Designing a helical minibinder against the glucosidase 2 beta subunit

The target is glucosidase 2 subunit beta-like from Percomorphaceae, a large group of spiny-rayed fishes; the chain used here may be a single domain of it. Glucosidase 2 trims glucose from sugar chains on newly made proteins in the endoplasmic reticulum, and the beta subunit is its noncatalytic partner. The binder is a 90-residue helical minibinder. Every structure, contact and effect on binding described here is computed by a structure prediction model, not measured.

Target sequence: MEISDLQKKLEIDYGTDWEYLFLNGQCYKLKVYEYMYTLCPFNTVSQKSTEGTEVSLGLWGMWAGPAKNRYSQMVYENGEPCWQGGSRTTSVTLTCGTETGLRSVKEPSKCQYIMDFETPVACQPVLKQRGVHSEL

Starting binder sequence: VNSSSSSASIDEVKAALEKLGELMGEKAKADVEEMKKAAEEIKEGKGKNKKKVRDAKDRFFYLLTKLHQIATDPAQIAQVELIREMLRGQ

The site combines strand residues, including Y35, Q47, V55, E80 and R88, with loops carrying Y33, E34, E51, W83, E107, S109 and K110. It is therefore rich in aromatic rings and in charges of both signs. The starting binder meets it mainly with helix 3. There R54 lies against the target's V55, D55 and R59 touch W83, and K57 pairs with E51. D58 pairs with R88 and hydrogen-bonds to Y35, F61 rests on E34 and Y35, and Y62 contacts W83, E107, S109 and K110. T65 and H68 both meet Y33. From helix 4, R84 touches Y33 and forms a salt bridge with E34. This design is the first reference.

1. The first candidate carries F61L/R84I. In the reference, F61 lies on the target's E34 and Y35, while R84 contacts Y33 and pairs with E34. The double replacement is predicted to impair binding severely, and the reference stays. The model finds no reliable placement for the new side chains. Isoleucine cannot keep the charge pairing with E34, which may contribute, but the two changes are not separated.

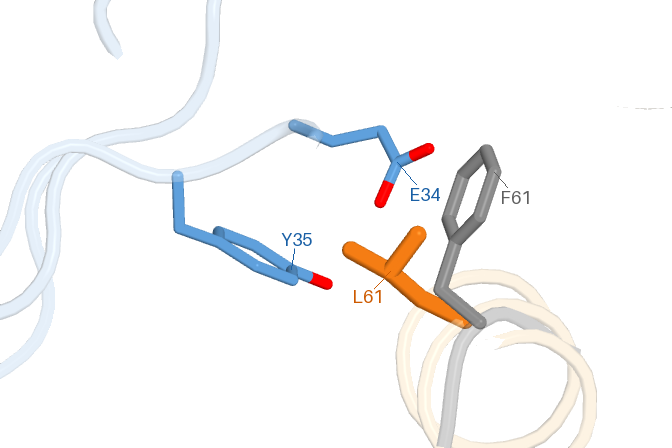
F61L laid onto the earlier design's pose, with the old side chain gray, the new one orange and the target's E34 and Y35 blue. Only one of the repeated predictions is pictured each time, with dashes for its possible hydrogen bonds; the text counts only contacts that most of the models share.

2. The next candidate is D11E, on helix 1, where the aspartate has no steady contact with the target. Binding is predicted to be essentially unchanged, so the reference is kept. The glutamate makes no steady contact either. That is unsurprising, since the replacement preserves the negative charge at a position away from the interface.

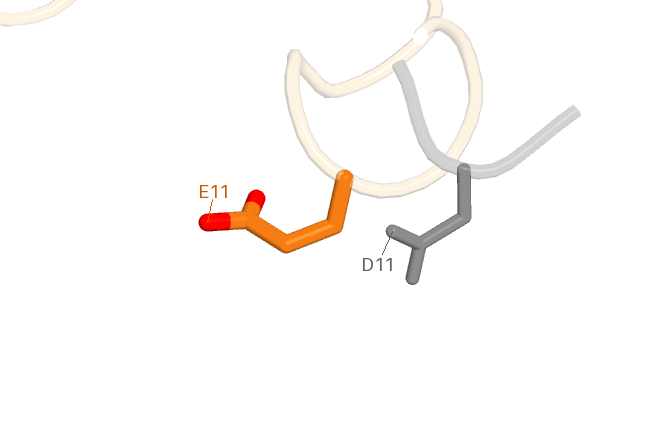
D11E, with no target residue close enough to be drawn.

3. Y62H changes a central residue of helix 3, whose tyrosine touches the target's W83, E107, S109 and K110. The candidate is predicted to bind far less well, and the reference does not change. No dependable contacts can be read for the histidine. Its smaller ring probably covers less of this surface than tyrosine does.

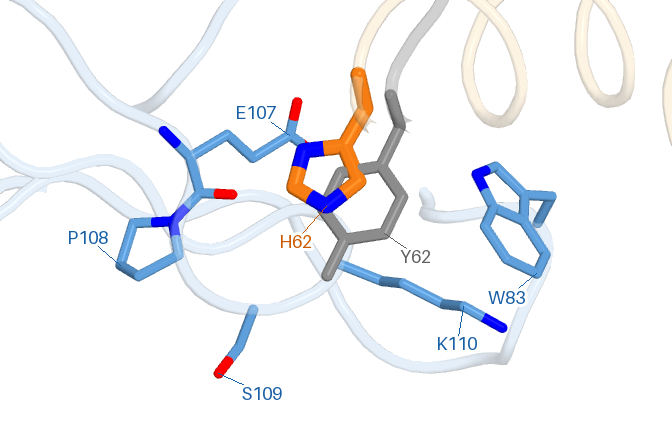
Y62H, with the target's W83, E107, P108, S109 and K110.

4. T65N lies further along helix 3, where the threonine rests against the target's Y33. This candidate is predicted to improve binding and becomes the new reference, carrying N65 forward. The asparagine keeps the contact with Y33 and adds a hydrogen bond to the target's E34. Nearby, the binder's D58 gains contact with W83 but loses its hydrogen bond to Y35. The likely benefit is a polar amide placed beside an acidic residue.

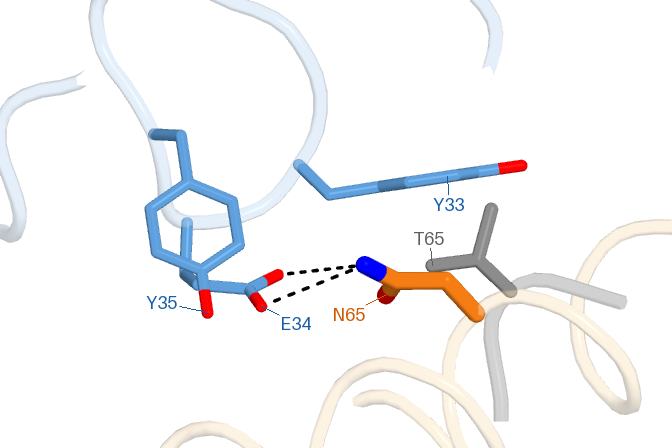
T65N, with the target's Y33, E34 and Y35.

5. H68F/R84Y alters two residues near the target's Y33. H68 touches that tyrosine, and R84 both touches it and pairs with E34. Together the replacements are predicted to impair binding by a wide margin, leaving the reference in place. The new side chains have no trustworthy position. Tyrosine lacks the positive charge that R84 offers E34, a plausible cost, although H68F could also be responsible.

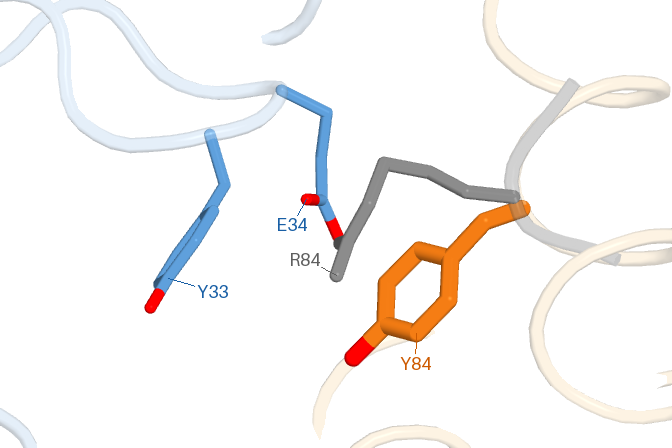
R84Y, with the target's Y33 and E34.

6. Y62H returns, now on a reference that carries N65. The tyrosine still contacts the target's W83, E107, S109 and K110. Again the predicted loss of binding is large, and the reference stands. The histidine's contacts remain unresolved. N65 evidently does not make the replacement tolerable, and the smaller ring is still the simplest explanation.

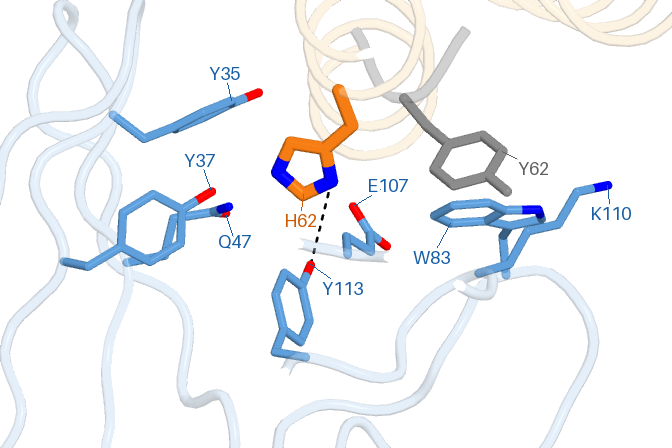
Y62H, with the target's Y35, Y37, Q47, W83, E107, K110 and Y113.

7. Y62K tests a long, charged chain in place of the same tyrosine and its contacts with W83, E107, S109 and K110. Binding is predicted to suffer badly, so the reference is retained. The model gives no interface firm enough to interpret. Lysine has no aromatic ring to set against W83, and its charge matches that of the target's K110; either could matter.

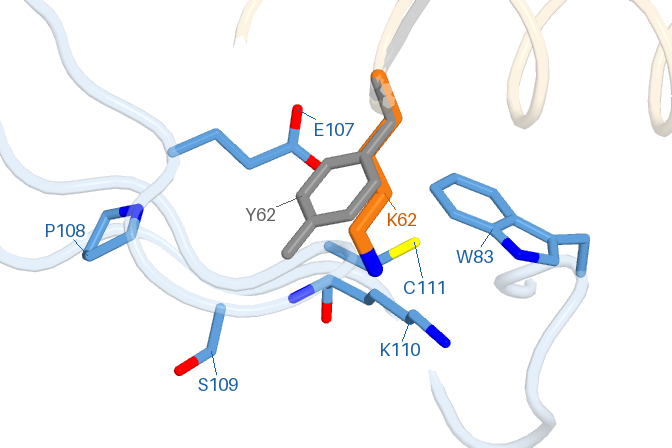
Y62K laid onto the earlier design's pose, with the target's W83, E107, P108, S109, K110 and C111.

8. D58T replaces an aspartate that touches the target's W83 and forms a salt bridge with R88. A marked drop in binding is predicted, and the reference remains as it was. Where the threonine would sit is unclear. It is small and uncharged, so it probably can neither pair with R88 nor make up for that loss with broad contact.

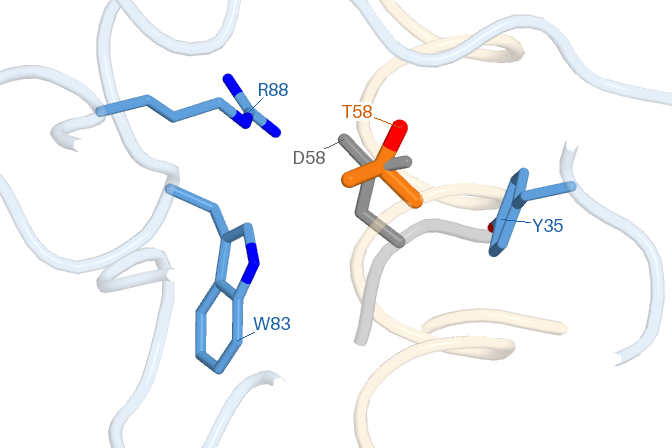
D58T, with the target's Y35, W83 and R88.

9. K57R/Y62R puts two arginines on helix 3. K57 pairs with the target's E51, and Y62 makes its usual contacts with W83, E107, S109 and K110. The pair is predicted to impair binding heavily, and neither replacement is carried forward. No new contacts can be assigned with confidence. K57R preserves the positive charge, whereas Y62R removes an aromatic ring, so the latter is the likelier problem, though this candidate cannot prove it.

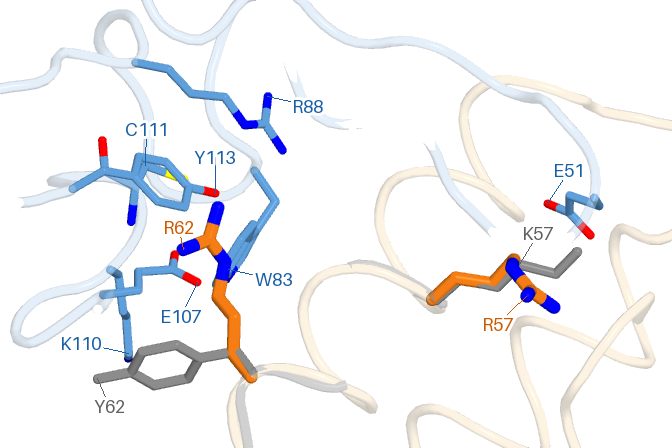
Y62R and K57R laid onto the earlier design's pose, with the target's E51, W83, R88, E107, K110, C111 and Y113.

10. F61V/Y62R changes neighboring residues. F61 rests on the target's E34 and Y35, and Y62 on W83, E107, S109 and K110. This candidate too is predicted to bind much more weakly, so the reference holds. The model does not commit to a placement. Both aromatic rings are gone, which probably reduces contact, but the effect cannot be divided between them.

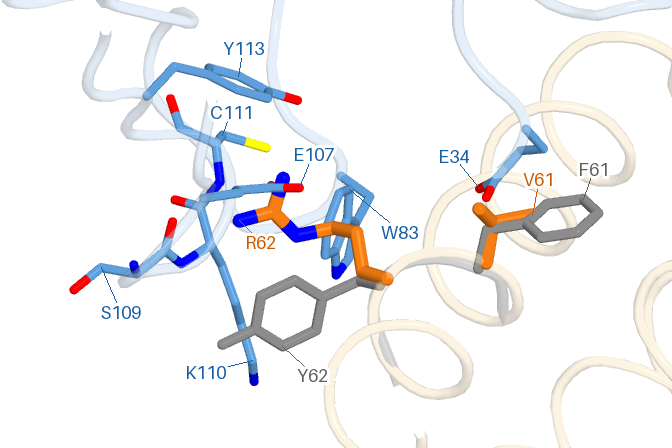
Y62R and F61V laid onto the earlier design's pose, with the target's E34, W83, E107, S109, K110, C111 and Y113.

11. D58L puts a greasy side chain where the aspartate touches the target's W83 and pairs with R88. The replacement is predicted to impair binding strongly, and D58 stays in the reference. The leucine has no reliable contacts to report. It cannot pair with R88, and its nonpolar bulk apparently does not compensate.

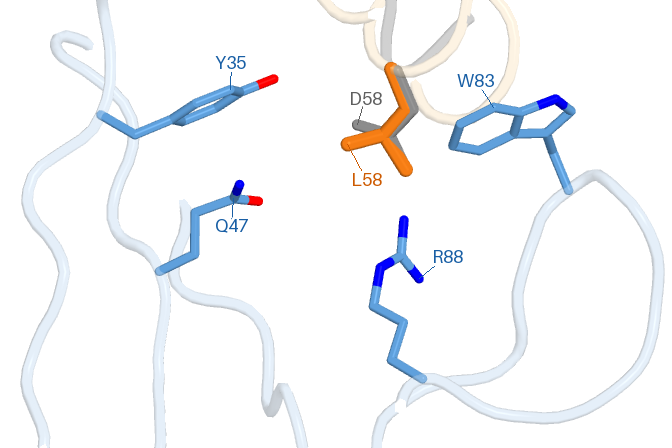
D58L laid onto the earlier design's pose, with the target's Y35, Q47, W83 and R88.

12. R59K makes a conservative change to a residue that lies against the target's W83. Predicted binding is about the same, and the reference keeps R59. The lysine also rests on W83. Both side chains are long and positively charged, which fits the lack of effect.

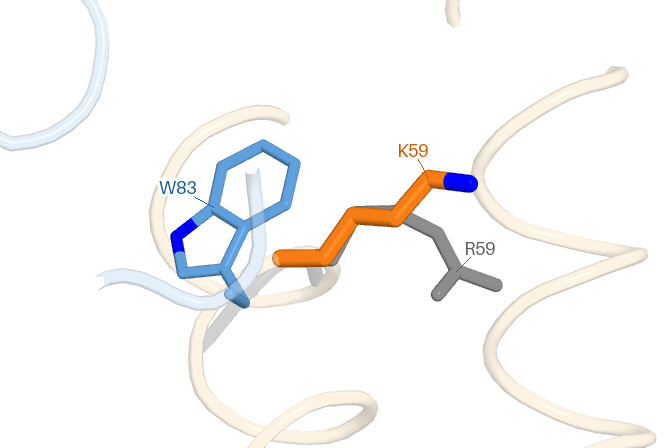
R59K, with the target's W83.

13. D58M tries a longer, flexible, nonpolar chain in place of the aspartate that contacts W83 and pairs with R88. Binding is again predicted to fall sharply, and the reference is unchanged. No settled interface emerges for the methionine. Like leucine, it offers R88 no charge, and its added length does not appear to help.

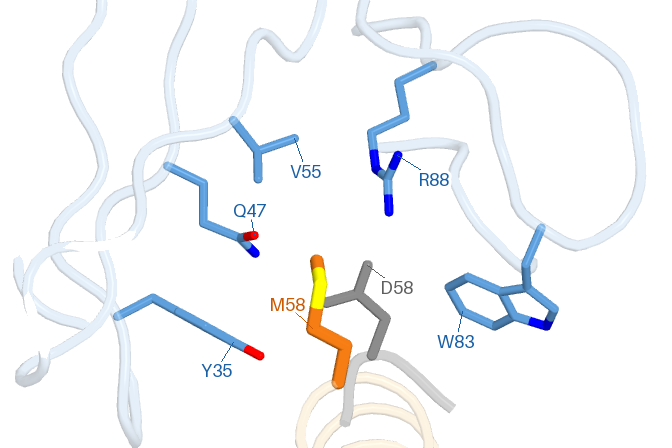
D58M, with the target's Y35, Q47, V55, W83 and R88.

14. R59N returns to the residue beside W83, this time with a shorter, uncharged side chain. It is predicted to improve binding and becomes the reference, so N59 joins N65. The asparagine still touches W83 and hydrogen-bonds to both W83 and K110 of the target. Elsewhere, the binder's E34 gains a salt bridge with K110, and Y62 gains a hydrogen bond to the backbone of P108. Removing a positive charge near K110 probably helps.

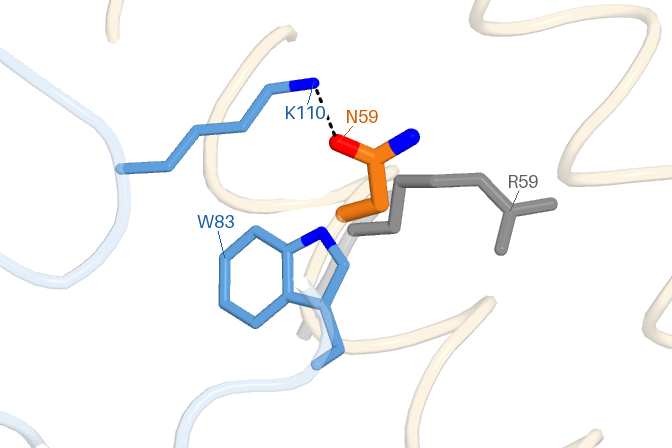
R59N, with the target's W83 and K110.

15. D58Y/F61S exchanges an acid for an aromatic residue and an aromatic residue for a small polar one. Before the change, D58 touches the target's W83 and pairs with R88, while F61 rests on E34. Together they are predicted to improve binding, and both enter the reference. Y58 now contacts Y35, V55 and W83; S61 touches Y35 and hydrogen-bonds to E34 and Y35. The broad aromatic side chain may repay the lost charge pairing, but the two contributions cannot be separated.

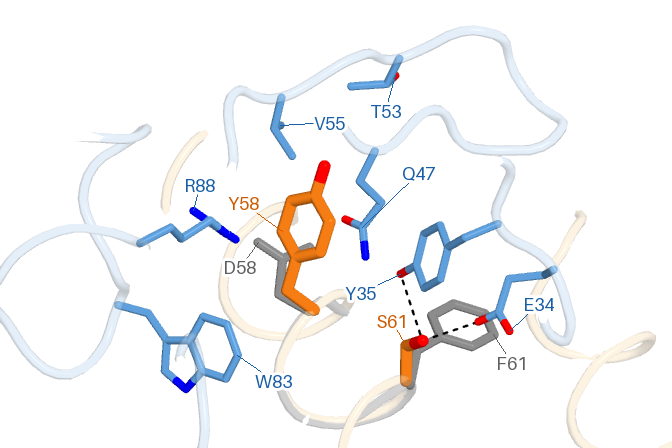
D58Y and F61S, with the target's E34, Y35, Q47, T53, V55, W83 and R88.

16. E34Q/N65P affects two residues of the binder. Its E34 pairs with the target's K110, and its N65 touches Y33 and hydrogen-bonds to the target's E34. The combination is predicted to be far worse for binding, so the reference keeps both original residues. The new contacts cannot be determined. Proline tends to disrupt helices and is a strong suspect at position 65, though the loss of charge in E34Q may also count.

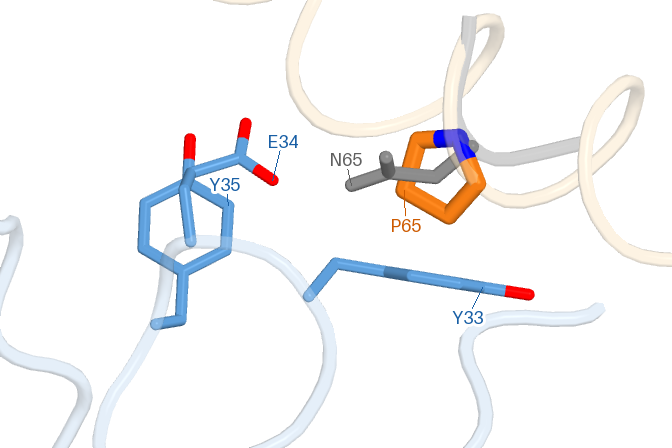
N65P laid onto the earlier design's pose, with the target's Y33, E34 and Y35.

17. S3P/S7N modifies the loop at the start of the binder, where neither serine has a steady contact with the target. The prediction shows no meaningful change in binding, and the reference is kept. The proline and asparagine make no steady contacts either, consistent with positions outside the interface.

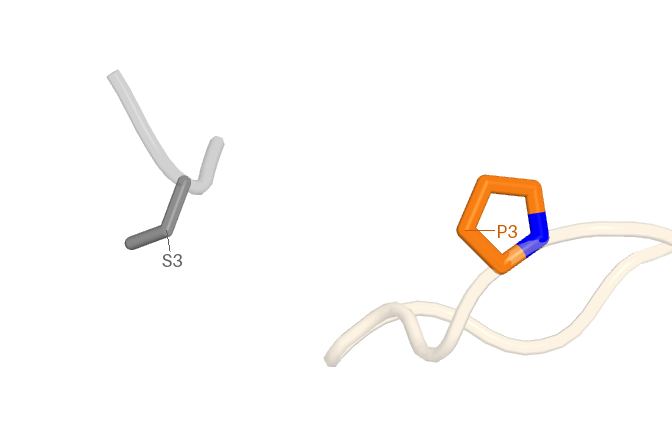
S3P, with the old binder laid onto the new pose and no target residue close enough to be drawn.

18. D55A/R88S trims two binder side chains. D55 touches the target's W83, and the binder's R88 only grazes T50 and E51. The candidate is predicted to impair binding greatly, and the reference survives. The model offers no dependable replacement contacts. Alanine is smaller and uncharged, so lost contact with W83 is one possible cause, but R88S is not ruled out.

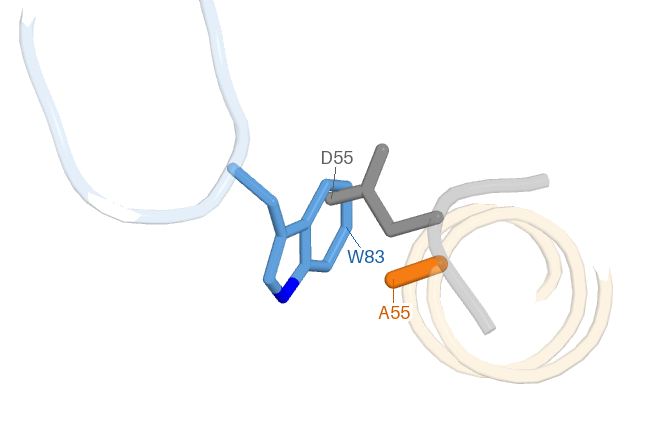
D55A, with the target's W83.

The best design overall is therefore the reference set by candidate 15, which carries D58Y, R59N, F61S and T65N. It is predicted to bind far better than the starting design, and the model places its interface with confidence.

Final binder sequence: VNSSSSSASIDEVKAALEKLGELMGEKAKADVEEMKKAAEEIKEGKGKNKKKVRDAKYNFSYLLNKLHQIATDPAQIAQVELIREMLRGQ

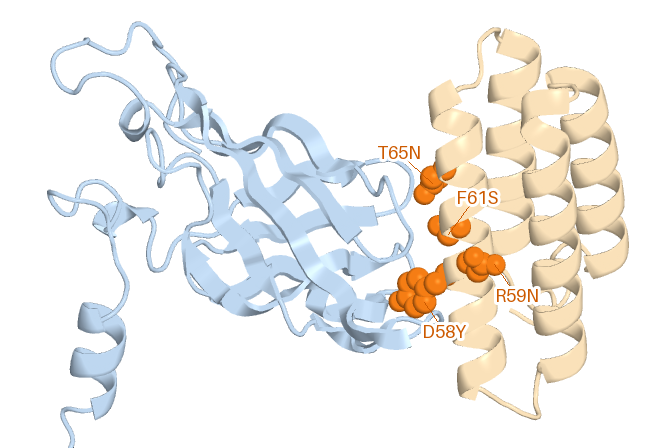
The whole final complex, with the target pale blue, the binder pale orange and the side chains that differ from the start shown as orange spheres.

The predictions favor a binder whose third helix carries most of the interface. Position 62 wants tyrosine: histidine and lysine each fail alone there, and arginine appears only in failed pairs. At 59, a short amide beside W83 and K110 is preferred to a long positive chain. At 65, asparagine serves Y33 and E34 better than threonine, while proline is best avoided, with the caution that it was tested alongside E34Q.

Position 58 calls for more care. Threonine, leucine and methionine all fail in place of aspartate, yet tyrosine succeeds together with F61S. Broad aromatic contact with Y35, V55 and W83 is thus a reasonable choice, best paired with a small polar residue at 61. Leucine and valine at 61 appear only in failed pairs, so their own effects remain unknown.

Around this core, it seems prudent to keep an acid at 34 facing the target's K110, D55 against W83, H68 against Y33, and an arginine at 84 facing the target's E34. These four were changed only in combination, so the support is indirect. Changes away from the interface, such as those at 3, 7 and 11, appear to matter little.